# Tuning an antibody against stringent starvation protein A

The target is the GST C-terminal domain of the stringent starvation protein A homolog from Haemophilus ducreyi: YPVLRGKSRLTMHRIEQDWYSLIDIVNKNPESKEAKKALSQLREEMLALGSVFAATSYFMSDEFSLVDCYIAPLLWRMHNLGVQFTGAGGKAIKAYMTKVFQRDSFSQSIGGSAPKHL

The starting binder is an antibody Fv: VH: EVQLLESGGGLVQPGGSLRLSCAASGFTFSSTAMSWVRQAPGKGLEWVSSISLSGGVTYYADSVKGRFTISRDNSKNTLYLQMNSLRAEDTAVYYCARRLTLLSRFFNQKPVWGQGTTVTVSS VL: QAVLTQPASLSASPGASASLTCTLRSGINVGIKDIYWYQQKPGSPPQYLLRYISDSDKQQGSGVPSRFSGSKDASANAGILLISGLQSEDEADYYCMINHNTDEVFGGGTKLTVL

The site is mostly helical. Target W19, A48, L49 and M60 offer hydrophobic surface to the heavy-chain CDR-H3 loop, while target K37, Q41 and E44 meet CDR-H2. The light chain lies near target L10, H13 and R14. Numbering is sequential along each chain.

Every structure and binding outcome here is computed, not measured. Each mutant is built on and compared with the reference, the best design so far, and its mutations carry forward only if it becomes the new reference.

## 1. Heavy-chain F106L

Heavy-chain F106 rests against target T11, W19, L49, F59 and M60. What happens when leucine replaces its ring?

Prediction: The calculation favors this mutant, which becomes the reference. The pose shifts, with the leucine touching target L49 and M60. Target D18 gains a backbone hydrogen bond with heavy-chain L102 and a salt bridge with heavy-chain R105. A smaller hydrophobic residue may let the loop settle better.

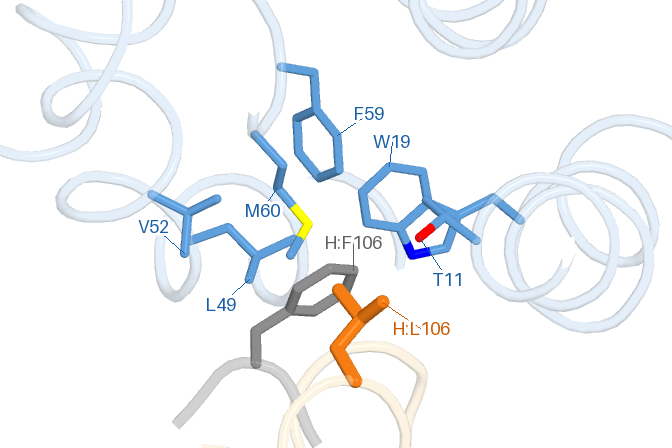
Heavy-chain F106L is shown with the old side chain gray, the new one orange, and target residues including W19, L49 and M60 blue. The close-ups each come from a single predicted structure, whose polar contacts are dashed; the text counts only contacts that most of the models share.

## 2. Heavy-chain T58P and R105N, light-chain D34L

Heavy-chain T58 has a backbone hydrogen bond with target K37, heavy-chain R105 touches target R14 and pairs with D18, and light-chain D34 touches target Q17. How do proline, asparagine and leucine compare?

Prediction: Computed affinity is far lower. The proline loses the hydrogen bond, the asparagine meets target L10 and R14 without a salt bridge, and the leucine contacts target L10 and H13. Proline may strain CDR-H2, but the effects cannot be separated.

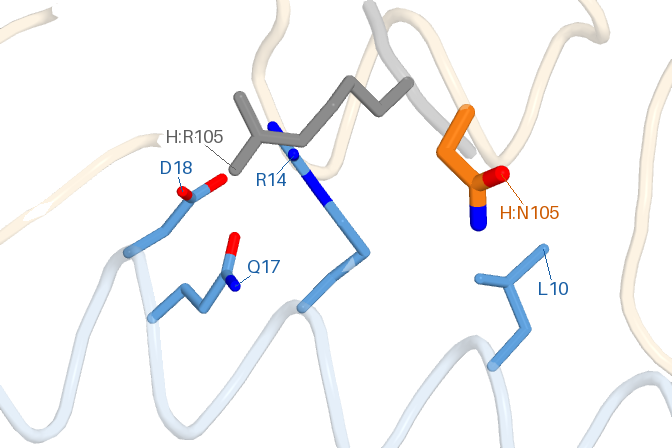
Heavy-chain R105N appears with target L10, R14, Q17 and D18.

## 3. Heavy-chain S52W, T101S and R105E

In the heavy chain, S52 hydrogen-bonds to target E44, T101 touches target E45, and R105 pairs with target D18. What comes of enlarging the first, trimming the second and reversing the charge of the third?

Prediction: The combination is predicted to be advantageous and becomes the reference. The tryptophan lies against target Q41 and E45, hydrogen-bonding to the latter. The serine makes little contact, and the glutamate touches target R14. Added buried surface and charge attraction could both help, though neither is tested alone.

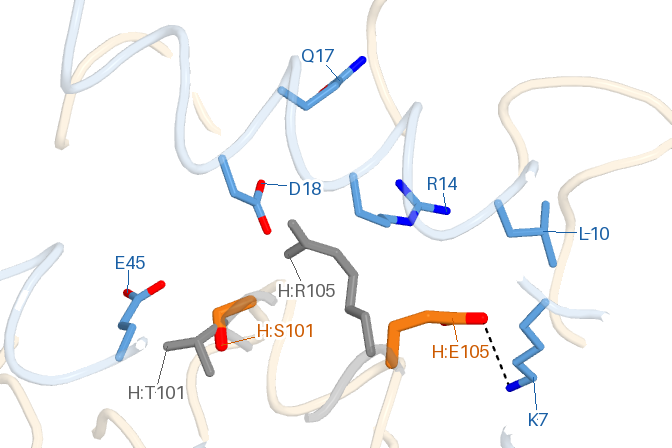
Heavy-chain R105E and T101S are drawn near target R14, D18 and E45.

## 4. Light-chain I32N

Light-chain I32, in CDR-L1, has a backbone hydrogen bond with target Q17. Does a polar side chain change the outcome?

Prediction: Modeled affinity is about the same, so the reference stays. The asparagine only grazes target Q17, suggesting that this bond contributes little.

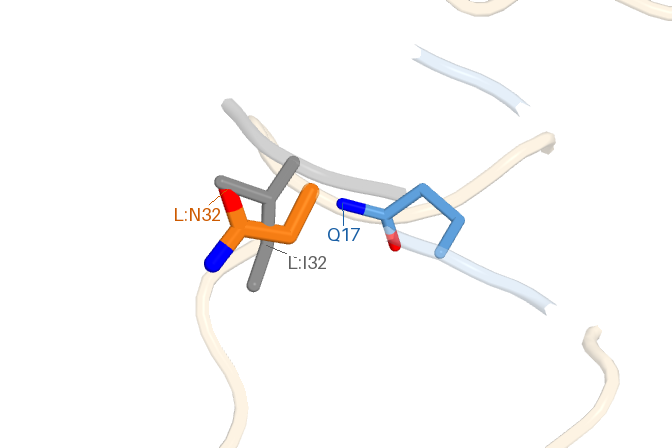
Light-chain I32N is shown beside target Q17.

## 5. Heavy-chain S101N and N108D, light-chain S56D

Heavy-chain S101 brushes target D18 and E45, while heavy-chain N108 and light-chain S56 have no lasting contact. What do an asparagine and two aspartates do here?

Prediction: They are predicted to be tolerated, without benefit. The asparagine rests on target E45. Neither aspartate engages the target, which probably limits the effect of their charges.

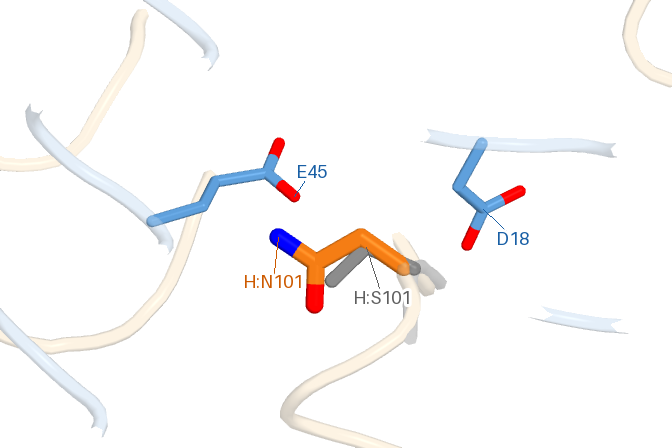
Heavy-chain S101N appears with target D18 and E45.

## 6. Light-chain D34E

Light-chain D34 now forms a salt bridge with target R14. Does the length of the acid matter?

Prediction: The calculation has no clear preference. Glutamate makes the same salt bridge, so the flexible arginine presumably accommodates either length.

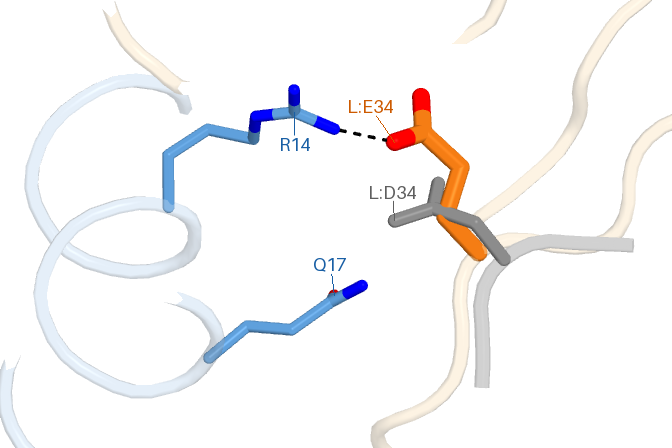
Light-chain D34E is drawn with target R14 and Q17.

## 7. Light-chain D57S

Light-chain D57, in CDR-L2, touches target L10 and also forms a salt bridge with target R14. What if serine removes its charge?

Prediction: Expected affinity hardly moves. Serine keeps the target L10 contact, but the salt bridge goes, as does the bond between light-chain I32 and target Q17. Other binder acids near target R14 may make this one dispensable.

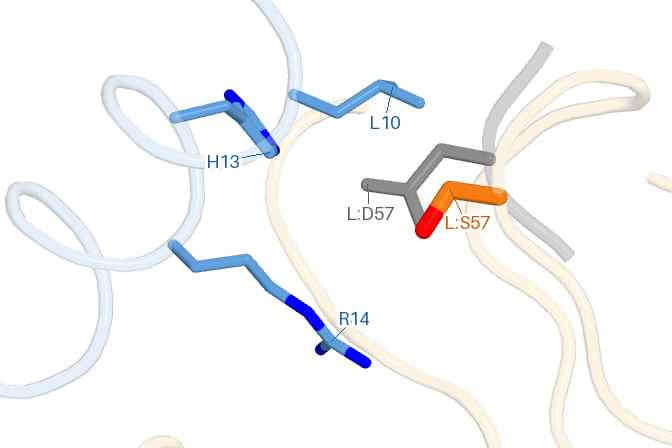
Light-chain D57S is shown with target L10, H13 and R14.

## 8. Heavy-chain L106G

Heavy-chain L106 sits against target L49 and M60. What follows from shrinking this position again, to glycine?

Prediction: The mutation is predicted to be severely damaging. Glycine gives up those contacts and merely skims target K7. Since leucine also outranks phenylalanine, the position seems to need moderate hydrophobic bulk. Glycine may loosen the loop as well.

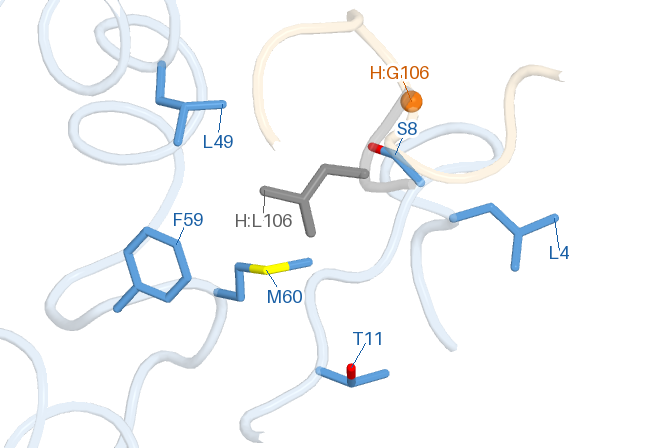
Heavy-chain L106G appears among target T11, L49, F59 and M60.

## 9. Light-chain I32L

Light-chain I32 still has its backbone hydrogen bond with target Q17. How does its isomer, leucine, fare?

Prediction: It is level with the reference in the calculation. The bond persists, as is reasonable for a backbone interaction, although heavy-chain V57 loses contact with target K37.

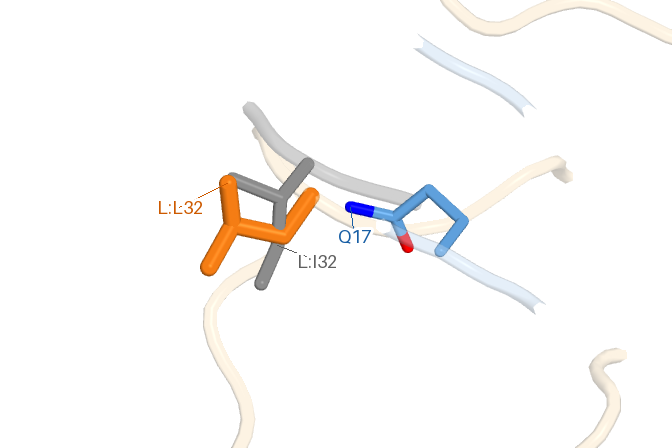
Light-chain I32L is drawn beside target Q17.

## 10. Heavy-chain E105I and N108S, light-chain I53V

Heavy-chain E105 touches target R14, heavy-chain N108 has no stable partner, and light-chain I53 touches target H13. What results from isoleucine, serine and valine?

Prediction: Computed affinity is essentially unchanged. The isoleucine lies against target R14, the valine scarcely reaches that residue, and the serine stays free. Heavy-chain L102 loses its backbone bond with target D18. An acid at heavy-chain 105 appears optional in this combination.

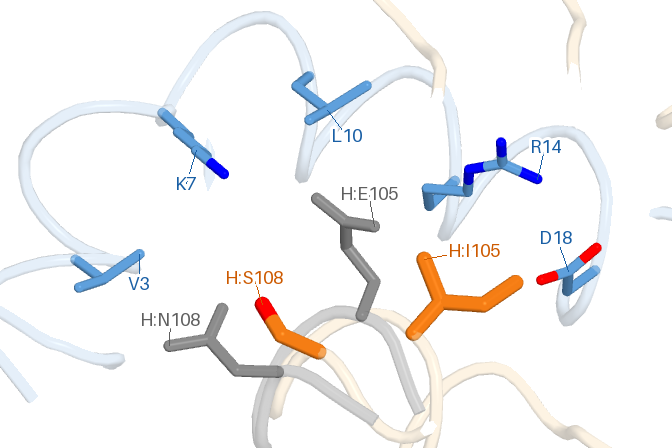
Heavy-chain E105I and N108S are shown with target L10, R14 and D18.

## 11. Heavy-chain Y59R, light-chain D34S and R51T

Heavy-chain Y59 touches target K37 and hydrogen-bonds to target Q41. Light-chain D34 pairs with target R14, while light-chain framework residue R51 puts a like charge nearby. How does redistributing these charges play out?

Prediction: The calculation neither favors nor disfavors it. The new arginine keeps the tyrosine's contacts, despite sharing the charge of target K37. The light-chain replacements largely disengage from target R14, so lost attraction and relieved repulsion may cancel.

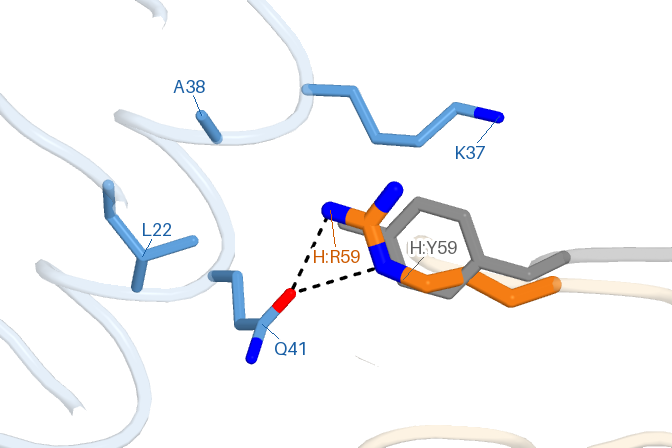
Heavy-chain Y59R appears with target L22, K37, A38 and Q41.

## 12. Heavy-chain Y59D, light-chain I32D and D57Q

Heavy-chain Y59 meets target K37 and Q41, light-chain I32 meets target Q17, and light-chain D57 meets target L10 and R14. What do two aspartates and a glutamine bring?

Prediction: The calculation strongly disfavors this mutant. The pose shifts, neither aspartate holds a contact, and the glutamine keeps only target L10. Heavy-chain W52 and T58 also lose their hydrogen bonds. Other substitutions at both light-chain positions are tolerated, making heavy-chain Y59D the likeliest, though unproven, cause.

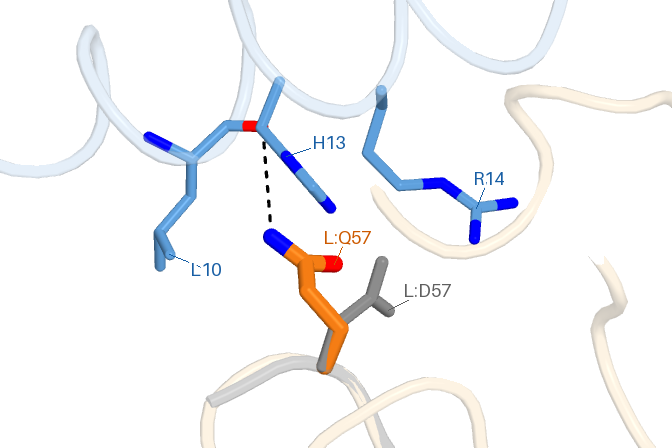
Light-chain D57Q is shown near target L10, H13 and R14, with the old binder laid onto the new pose.

## 13. Heavy-chain L102K and L103F, light-chain R51Q

Heavy-chain L102 contacts target R14, D18 and W19, heavy-chain L103 contacts target E45, A48 and L49, and light-chain R51 lies near target R14. How do lysine, phenylalanine and glutamine fit?

Prediction: Modeled affinity is lower. The lysine gains a salt bridge with target D18 but leaves W19. The phenylalanine reaches target T11, R14, I15 and W19 while keeping L49, and the glutamine makes little contact. Heavy-chain L106 loses target L49, so disturbed CDR-H3 packing may outweigh the gains, with no single mutation clearly responsible.

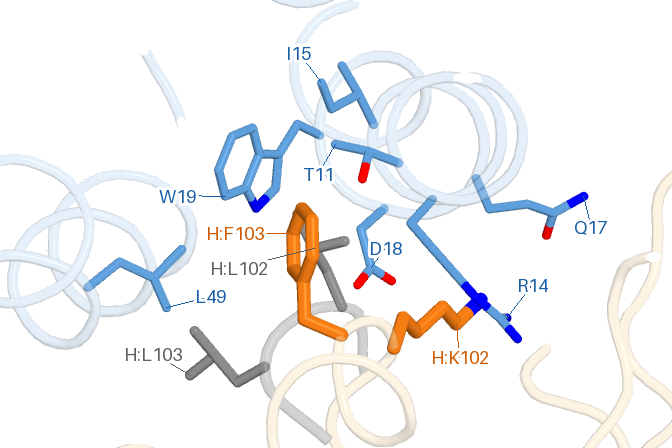
Heavy-chain L102K and L103F are drawn among target R14, D18, W19 and L49.

## 14. Heavy-chain S54Y

Heavy-chain S54 hydrogen-bonds to target E44 through both backbone and side chain. What does a large aromatic residue do here?

Prediction: Tyrosine is predicted to be tolerated, and the reference stays. It keeps the backbone bond and trades the side-chain bond for packing against target E44 and L47, apparently an even exchange.

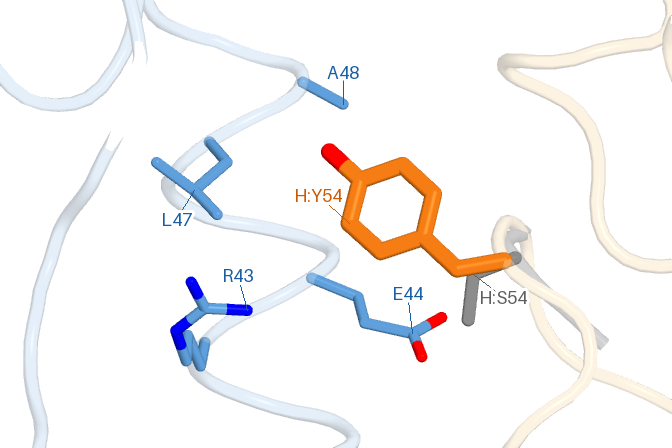
Heavy-chain S54Y appears with target R43, E44, L47 and A48.

## 15. Heavy-chain F107L

Heavy-chain F107 rests on target L49. How does leucine compare at this CDR-H3 position?

Prediction: Computed affinity is higher, and this mutant becomes the reference. The leucine touches target A48 as well as L49. Heavy-chain L102 gains target I15 and heavy-chain L106 gains target W19, though some other contacts lapse. Removing the ring may let the whole loop fit more closely.

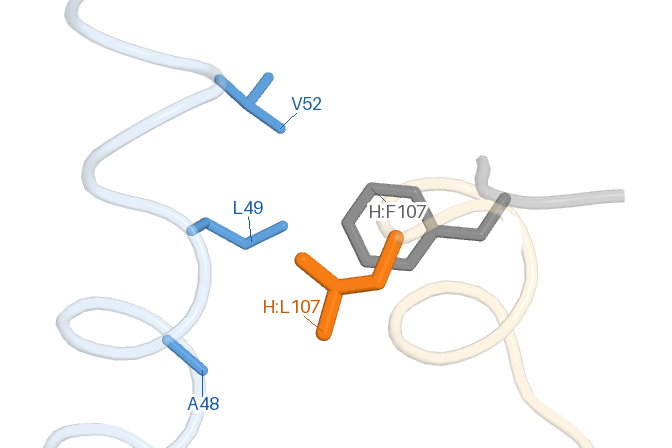
Heavy-chain F107L is shown with target A48, L49 and V52.

## What this target wants from a binder

The best design carries heavy-chain S52W, T101S, R105E, F106L and F107L, and its predicted affinity is far higher than that of the start: VH: EVQLLESGGGLVQPGGSLRLSCAASGFTFSSTAMSWVRQAPGKGLEWVSSIWLSGGVTYYADSVKGRFTISRDNSKNTLYLQMNSLRAEDTAVYYCARRLSLLSELLNQKPVWGQGTTVTVSS VL: QAVLTQPASLSASPGASASLTCTLRSGINVGIKDIYWYQQKPGSPPQYLLRYISDSDKQQGSGVPSRFSGSKDASANAGILLISGLQSEDEADYYCMINHNTDEVFGGGTKLTVL

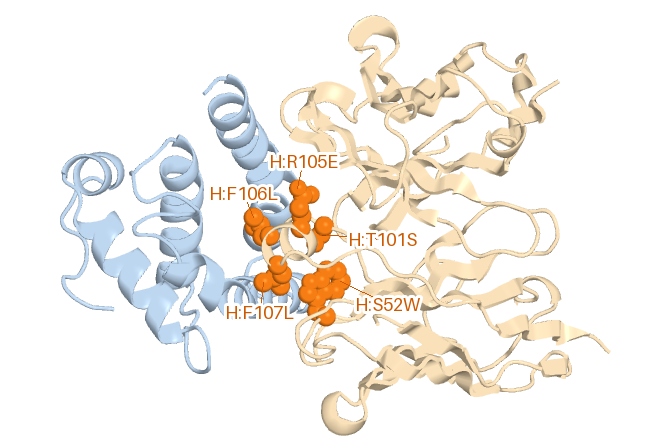
The final complex shows the target in pale blue, the binder in pale orange, and side chains that differ from the start as orange spheres.

The final interface is modeled with confidence. The predictions favor medium-sized aliphatic side chains in CDR-H3, covering target I15, W19, A48, L49 and M60. Leucine outranks phenylalanine at heavy-chain 106 and 107, each tested alone. Keeping heavy-chain L102 and L103 is also favored, although that evidence comes from a combined mutant.

In CDR-H2, the favored designs preserve hydrogen bonds along the target helix, from heavy-chain T58 to target K37, heavy-chain Y59 to target Q41, and heavy-chain L53 and S54 to target E44. Heavy-chain W52 adds packing and a bond to target E45, with its benefit seen only alongside other mutations.

The light-chain contacts appear more forgiving. Light-chain D34 and heavy-chain E105 form salt bridges with target R14 in the final model, yet each is replaced in a tolerated mutant.

The calculation argues against glycine at heavy-chain 106. Less certainly, it disfavors proline at heavy-chain 58, aspartate at 59, and the pairing of lysine at 102 with phenylalanine at 103. Overall, the predictions favor a closely fitted hydrophobic loop beside an intact hydrogen-bond network more than any particular salt bridge.